# Fitting a minibinder to a helix and a strand edge

How can a small protein cover a surface where greasy side chains, charges of both signs and exposed backbone lie side by side? Burying the greasy parts also strips water from their polar neighbours, which then need new partners. That is the problem posed by a helix and an adjoining strand of NADH dehydrogenase [ubiquinone] 1 alpha subcomplex subunit 2, an accessory subunit of mitochondrial complex I.

Target sequence: MASVARRFPQHLKELRIHLCQRSPASEGARDWVKTQYVDIKKANPRFPILIRECSGVQPKVYARYEFGQEASADMTGFTTKQVSETIQSLVAQQPK

Starting minibinder, 82 residues: GLVNEKAVAKLLERVRELYPDATPLSSEVVEDDSESLVVDVKVGGRDLRFRLYRVKSSDPSLVYFAVVIYTRGGESFDVQVN

The predicted pose of the binder on its target:
Amino acid sequence: MASVARRFPQHLKELRIHLCQRSPASEGARDWVKTQYVDIKKANPRFPILIRECSGVQPKVYARYEFGQEASADMTGFTTKQVSETIQSLVAQQPK
Amino acid sequence: GLVNEKAVAKLLERVRELYPDATPLSSEVVEDDSESLVVDVKVGGRDLRFRLYRVKSSDPSLVYFAVVIYTRGGESFDVQVN
Repeated sequence: MASVARRFPQHLKELRIHLCQRSPASEGARDWVKTQYVDIKKANPRFPILIRECSGVQPKVYARYEFGQEASADMTGFTTKQVSETIQSLVAQQPK
Repeated sequence: GLVNEKAVAKLLERVRELYPDATPLSSEVVEDDSESLVVDVKVGGRDLRFRLYRVKSSDPSLVYFAVVIYTRGGESFDVQVN
């Protein structure tokens, strides 16, 4: 299933994505930004998405949920599809 | 070019919203390639660097940049130039 811009669940409060602007390990994460970010942001205009570029960082996504719960996932070397699936998994994850 | 100039103008509109009382405000494009535009912005006493990715959306007639801040703080955002 292609990534589709949908409204995020209320229990998800924030996404943070770390990536390197140059490295091959972050190519999928950068491509996600170039191809999917805008539609997602337009579908979720008040939802905070923080993208951070740091030289040499391994790409990783962090989700913050209600009640202070957090989850993260490494995306080193992921393709764009794998990045999209990882983000979707965190978006769909229910806090405990 | 004209697309880049519009993108920088939209970026500066957003920077002014983030720091409404800060002066001076100036910018310089320091990288420009097929993937992105990098813009240094001075706003008050702050030195900020932004990467503006050339991005696709579901409507191919619209031109967007996704703005990423290198330094701490701030949400990522997009600017539409047309």

All structures and outcomes here are computed, and none is measured. Each mutant is made from the best design so far, called the reference, and compared with it. Target residues are identified as such, and all others belong to the binder.

## Along the target's helix

What happens when V55F and Y70K are made together? Val55, on the binder's third strand, rests against target Lys34 and Val38, while Tyr70, in a loop, touches target Glu53.

Prediction: The mutant comes out behind the starting design, with no reliable bound arrangement. Phenylalanine may crowd the helix, but the pairing leaves the blame unassigned.

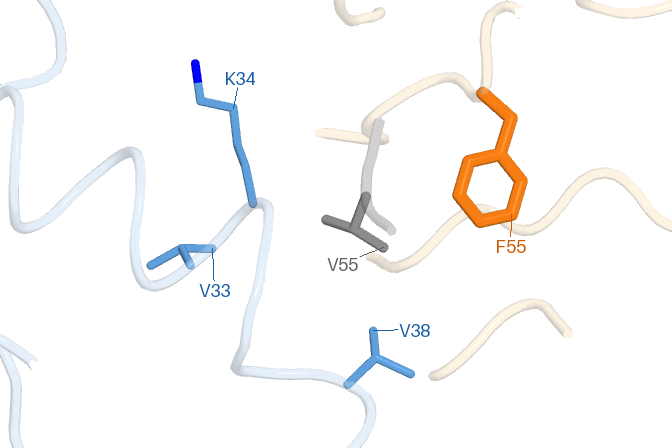
V55F, overlaid on the reference pose near target Val33, Lys34 and Val38, with the old side chain gray, the new one orange and target residues blue. In every panel, a dashed line is a polar contact in that particular model; the text counts only contacts that most of the models share.

What does the charge reversal E35R do? Glu35 reaches from a loop to lie against target Lys34 and form a salt bridge with it.

Prediction: It is expected to hurt badly, and the binder cannot be placed with confidence. Arginine probably turns attraction to the lysine into repulsion.

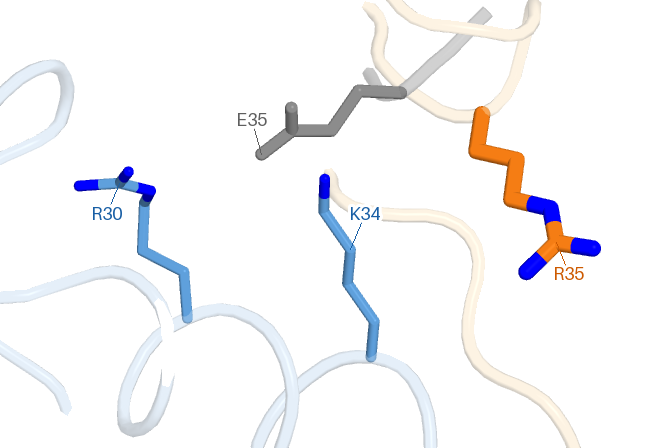
E35R beside target Arg30 and Lys34.

How do A66V and R72E fare as a pair? Ala66, on the fourth strand, touches target Tyr37, and loop residue Arg72 only grazes target Arg52.

Prediction: The pair comes out ahead and becomes the reference. Val66 reaches target Val33 as well as Tyr37, while Glu72 stays at the fringe. Arg51 gains contact with target Gln21, and Val55 loses target Val38. Fuller hydrophobic packing is a plausible reason, though removing a positive charge near target Arg52 could also contribute.

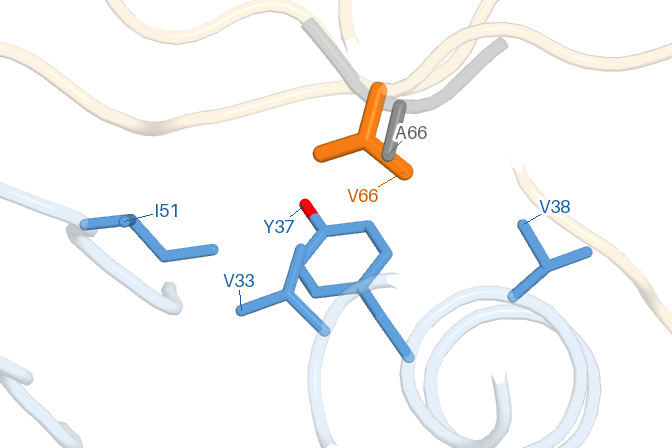
A66V among target Val33, Tyr37, Val38 and Ile51.

What follows from K56L? Lys56, in a loop, shares a backbone-to-backbone hydrogen bond with target Lys34.

Prediction: The mutant is about level with the reference, so lysine stays. Leu56 keeps the bond, and the backbone of Gly74 gains one to target Arg52. A contact made through the main chain probably depends little on the side chain.

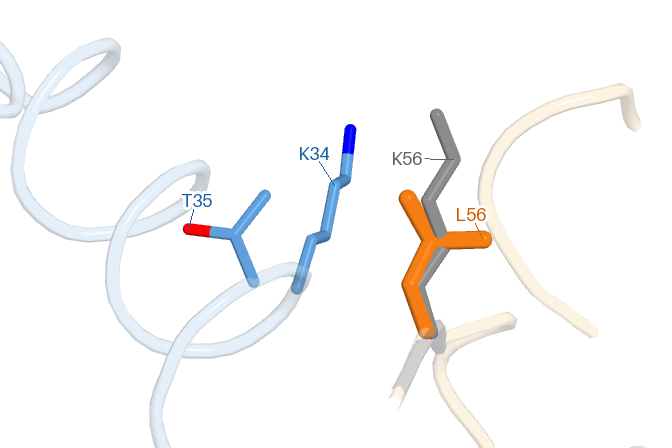
K56L next to target Lys34 and Thr35.

## Where helix meets strand

What about S76M? Loop residue Ser76 nestles against target Tyr37 and Ile51. Its backbone hydrogen-bonds to target Tyr37 and the backbone of target Ile49, and its hydroxyl bonds to the backbone of target Ile51.

Prediction: Methionine falls far behind and yields no dependable pose. Its long side chain probably cannot fit where the two backbones approach so closely, and it has no hydroxyl to offer.

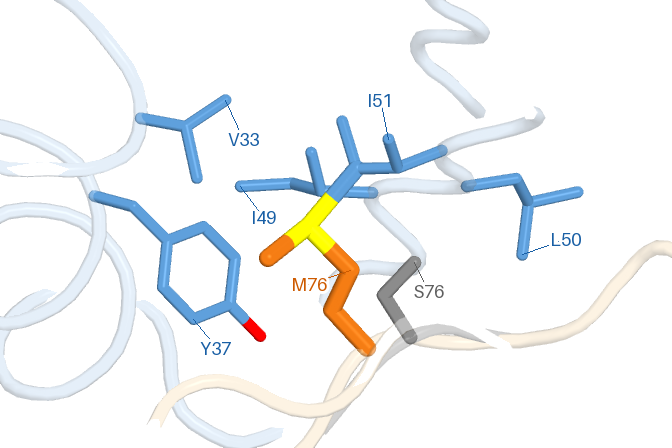
S76M with target Tyr37, Ile49, Leu50 and Ile51.

How does the binder respond to R51Q with V68R? Arg51, on the third strand, touches target Gln21 and forms a salt bridge with target Glu53. Val68, on the fourth, lies against target Ile51 and Glu53.

Prediction: Together they are expected to hurt greatly, and the binder's placement becomes uncertain. Losing the salt bridge could be responsible, as could pushing a charge against isoleucine.

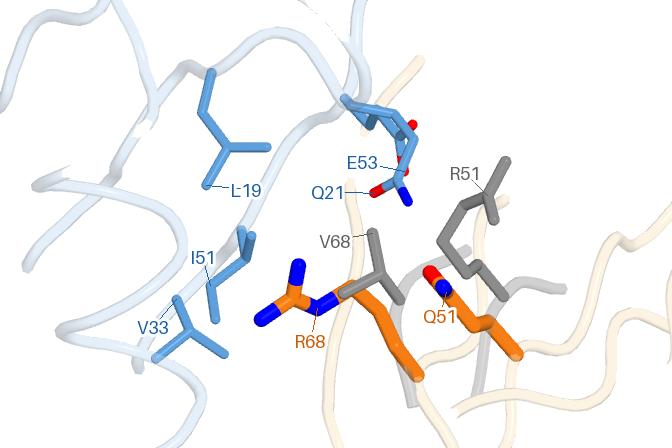
R51Q and V68R, overlaid on the reference pose near target Gln21, Ile51 and Glu53.

And V68Q alone? It leaves Arg51 intact and changes only the valine that meets target Ile51 and Glu53.

Prediction: This mutant also lands far behind, without a trustworthy complex. Even a neutral polar side chain is costly, suggesting that target Ile51 needs a compact hydrophobic partner here.

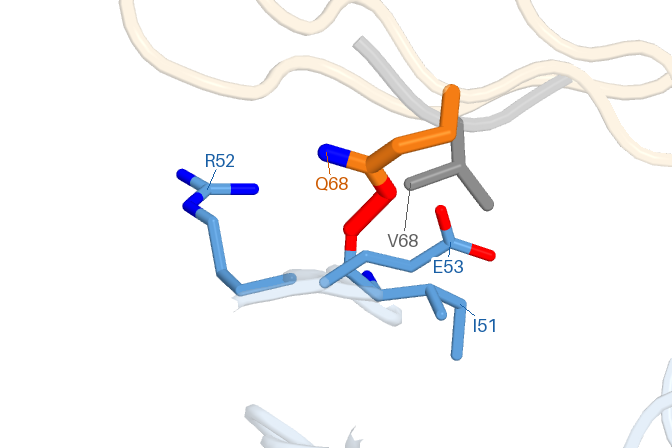
V68Q facing target Ile51, Arg52 and Glu53.

What comes of combining E35R and S76F? Glu35 pairs with target Lys34, while Ser76 hydrogen-bonds to target Tyr37, Ile49 and Ile51.

Prediction: The combination trails far behind, and no clear binding mode emerges. E35R is already damaging in the starting design, so the ring's own cost is unknown, although crowding seems likely.

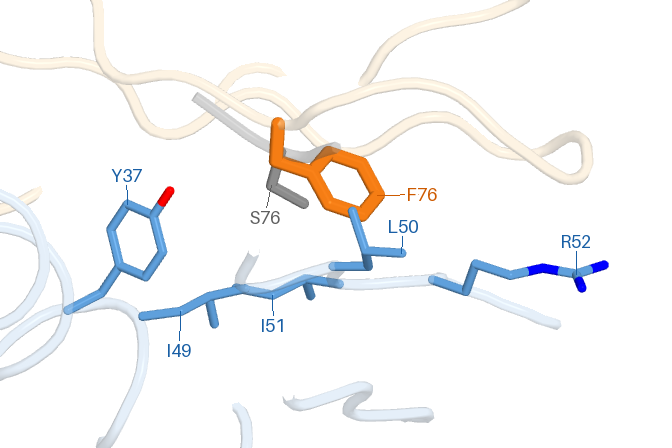
S76F near target Tyr37, Ile49, Ile51 and Arg52.

Where does V66S leave the design? Val66 sits against Val33 and Tyr37 of the target's helix.

Prediction: It comes out far behind, with no settled pose to inspect. Serine presumably leaves the hydrophobic patch underfilled and brings a hydroxyl that is costly to remove from water.

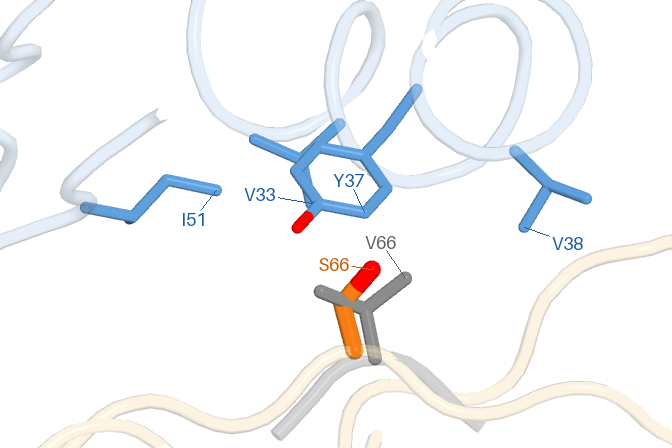
V66S, overlaid on the reference pose among target Val33, Tyr37, Val38 and Ile51.

## The loop along the target's strand

What is the effect of Y70R? In the reference, Tyr70 leans on target Glu53 and hydrogen-bonds to it.

Prediction: The edit is expected to help and joins the reference. Arg70 keeps the packing and forms a salt bridge with target Glu53, while binder Tyr53 gives up its hydrogen bond to that glutamate. Charge pairing may explain the advantage over tyrosine, without implying that the position requires a charge.

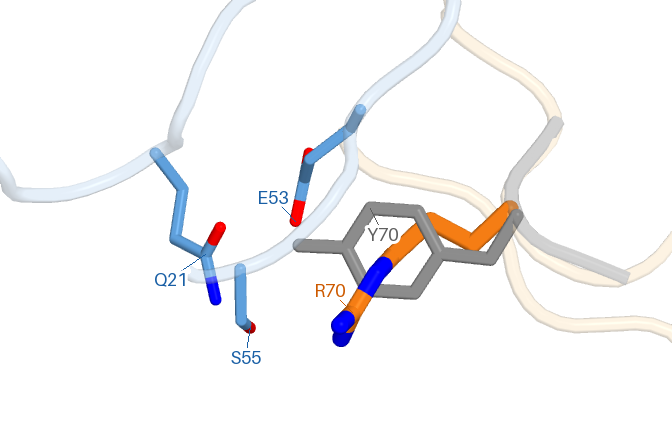
Y70R with target Gln21, Glu53 and Ser55.

How does E75W compare? Glu75 lies against Pro48, in a target loop.

Prediction: Tryptophan finishes far behind. It finds no lasting contact with the target, and the backbone hydrogen bonds from Ser76 to target Ile49 and from Phe77 to target Tyr37 disappear. The edit seems to pull the neighbouring backbone out of position.

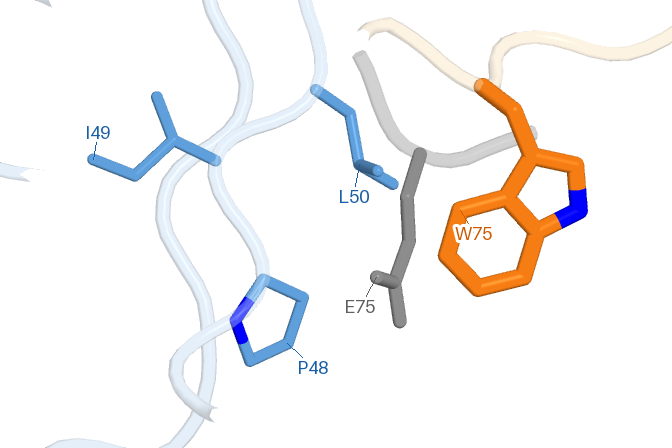
E75W beside target Pro48, Ile49 and Leu50.

What does S76P do to this loop? Ser76 uses both backbone and hydroxyl to engage target Tyr37, Ile49 and Ile51.

Prediction: Proline is expected to hurt severely, and no convincing complex results. It lacks both the backbone NH and the hydroxyl, and its ring restricts the chain, so it probably cannot reproduce serine's hydrogen bonds.

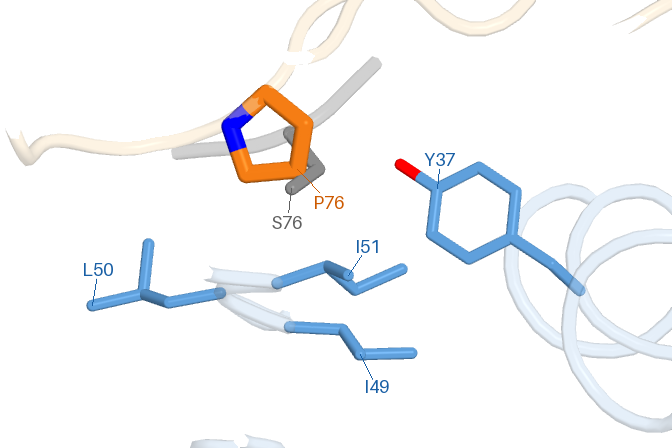
S76P among target Tyr37, Ile49, Leu50 and Ile51.

How about S76D? This puts a short acid in place of the serine tucked against target Tyr37 and Ile51.

Prediction: The mutant comes out far behind. Asp76 touches target Leu50 and forms a salt bridge with target Arg52, but serine's contacts are gone. Val68 gains contact with target Glu53 as Arg70 stops packing there, Glu35 loses a bridge to target Arg30, and Asp78 leaves target Val38. The new charge pair apparently cannot repay the wider rearrangement.

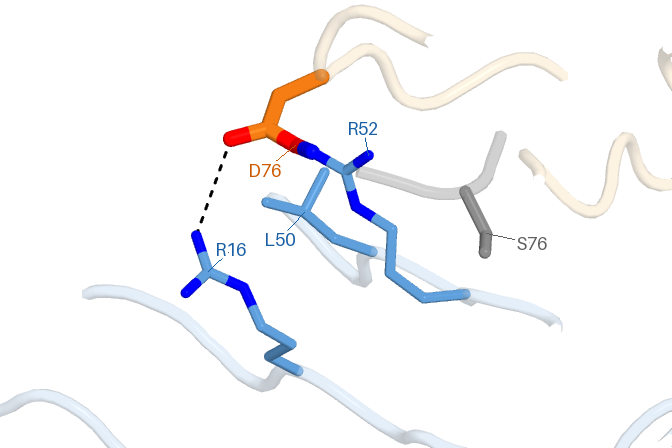
S76D near target Arg16, Leu50 and Arg52, with the reference binder overlaid on the mutant's pose.

## The sheet against the helix

What happens with V55A? At this stage Val55 touches only Lys34 on the target.

Prediction: Alanine comes out far ahead and is carried forward. It still touches target Lys34, while Tyr53 gains contact with target Arg30 and Asp78 with target Tyr37. The smaller side chain probably lets the sheet settle closer to the helix, which would also fit the setback for the pair containing V55F.

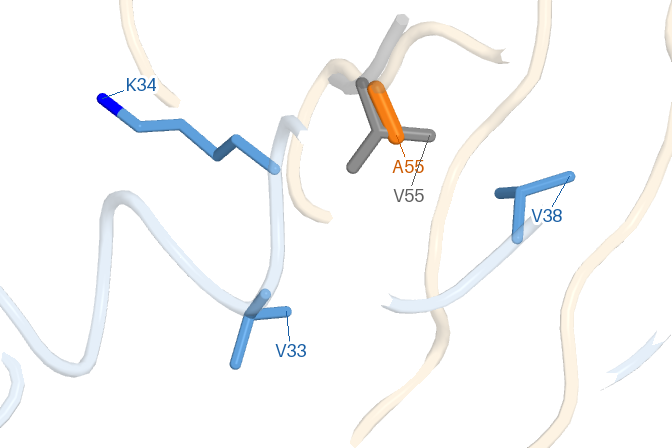
V55A facing target Val33, Lys34 and Val38.

Where do A55T and D78F land together? Ala55 meets target Lys34, and Asp78, on the fifth strand, lies against target Tyr37 and Val38.

Prediction: They come out behind, and neither is kept. Phe78 retains aspartate's contacts and adds target Lys41 and Lys42. Thr55 still touches target Lys34, but Tyr53 loses target Arg30. Restoring a branched side chain at position 55 may undo the closer fit, though the phenylalanine's role cannot be separated out.

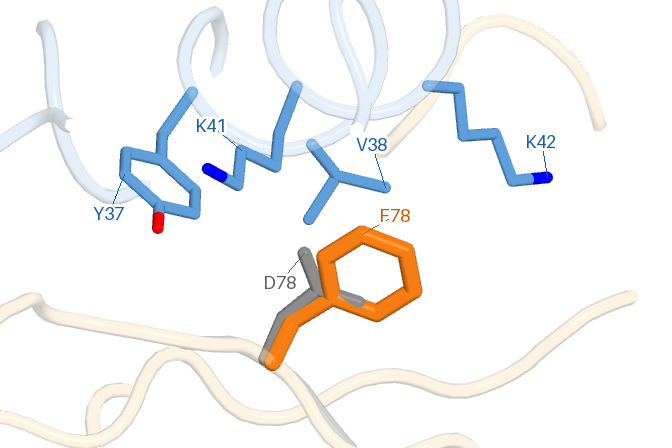
D78F alongside target Tyr37, Val38, Lys41 and Lys42.

## Around the rim

What do I69N and R70V do together? Ile69, on the fourth strand, has no consistent target contact, while Arg70 forms a salt bridge with target Glu53.

Prediction: The pair is expected to help and becomes the reference. Val70 loses the bridge but still touches target Glu53, and its backbone hydrogen-bonds to target Arg52, which Asn69 brushes. Glu75 gains a salt bridge with target Lys41. The Ser76 hydroxyl switches from the backbone of target Ile51 to target Tyr37 and the backbone of target Ile49. A better-seated loop may outweigh the lost bridge, but neither edit can be credited alone.

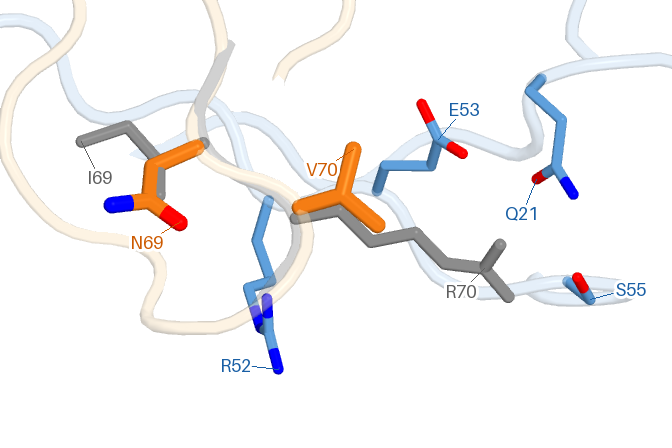
R70V and I69N near target Gln21, Arg52, Glu53 and Ser55.

What is the result of S58E? Loop residue Ser58 hydrogen-bonds to target Asp39 through both backbone and side chain.

Prediction: The two designs are roughly tied, so serine remains. Glu58 keeps the backbone bond and rests against target Asp39 despite their like charges. Surrounding water may soften the repulsion, or the added packing may offset it.

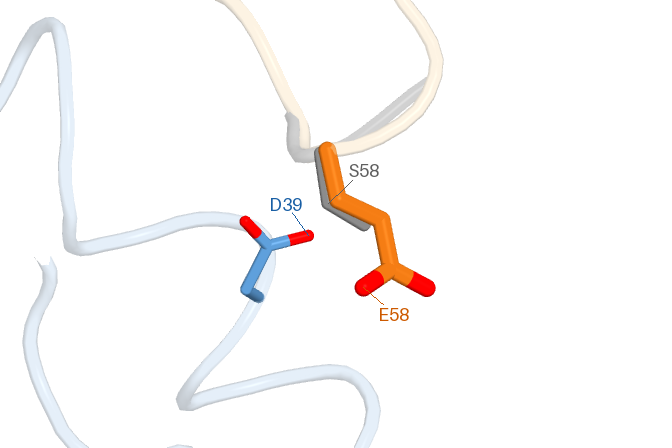
S58E beside target Asp39.

How does the shorter acid in E35D fare? Glu35 now bridges to target Arg30 and Lys34, and also lies against the lysine.

Prediction: Little changes, and the reference keeps glutamate. Asp35 retains only the salt bridge with target Lys34. Taken with E35R, this suggests that charge matters more here than reach.

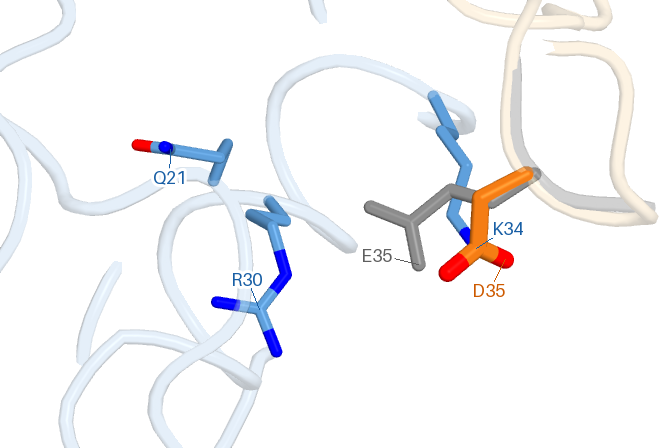
E35D with target Gln21, Arg30 and Lys34.

## What this target wants

The best design carries V55A, A66V, I69N, Y70V (by way of arginine) and R72E. It comes out far ahead of the start in the prediction, and its interface is modelled with confidence.

Final sequence: GLVNEKAVAKLLERVRELYPDATPLSSEVVEDDSESLVVDVKVGGRDLRFRLYRAKSSDPSLVYFVVVNVTEGGESFDVQVN

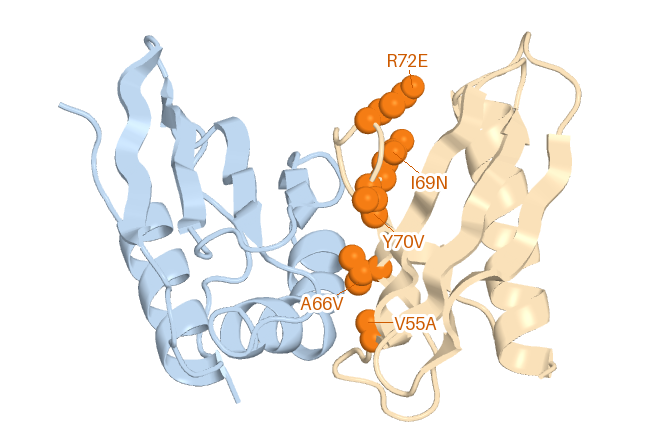
The whole final complex, with the target pale blue, the binder pale orange and side chains that differ from the start as orange spheres.

The predictions favor a compact hydrophobic centre: valine at binder position 66 against target Val33 and Tyr37, valine at 68 against target Ile51, and a small alanine at 55 facing target Lys34. Beside it they favor serine at 76, hydrogen-bonded to target Tyr37 and the strand's backbone.

At the edges they favor an acid of either length at 35, near target Lys34, and glutamate over tryptophan at 75. Position 70 has options: arginine improves on tyrosine, and valine paired with Asn69 does better still. Positions 56 and 58 tolerate the replacements tried, which preserve their backbone bonds. Arg51, Tyr53 and Tyr64 also line the modelled interface, though none is tested alone.

The changes to avoid, according to the predictions, are polar side chains at 66 or 68, a positive charge at 35, a bulky residue, acid or proline at 76, and probably anything larger than alanine at 55. A new contact or salt bridge is best judged by what happens to the packing and hydrogen bonds around it.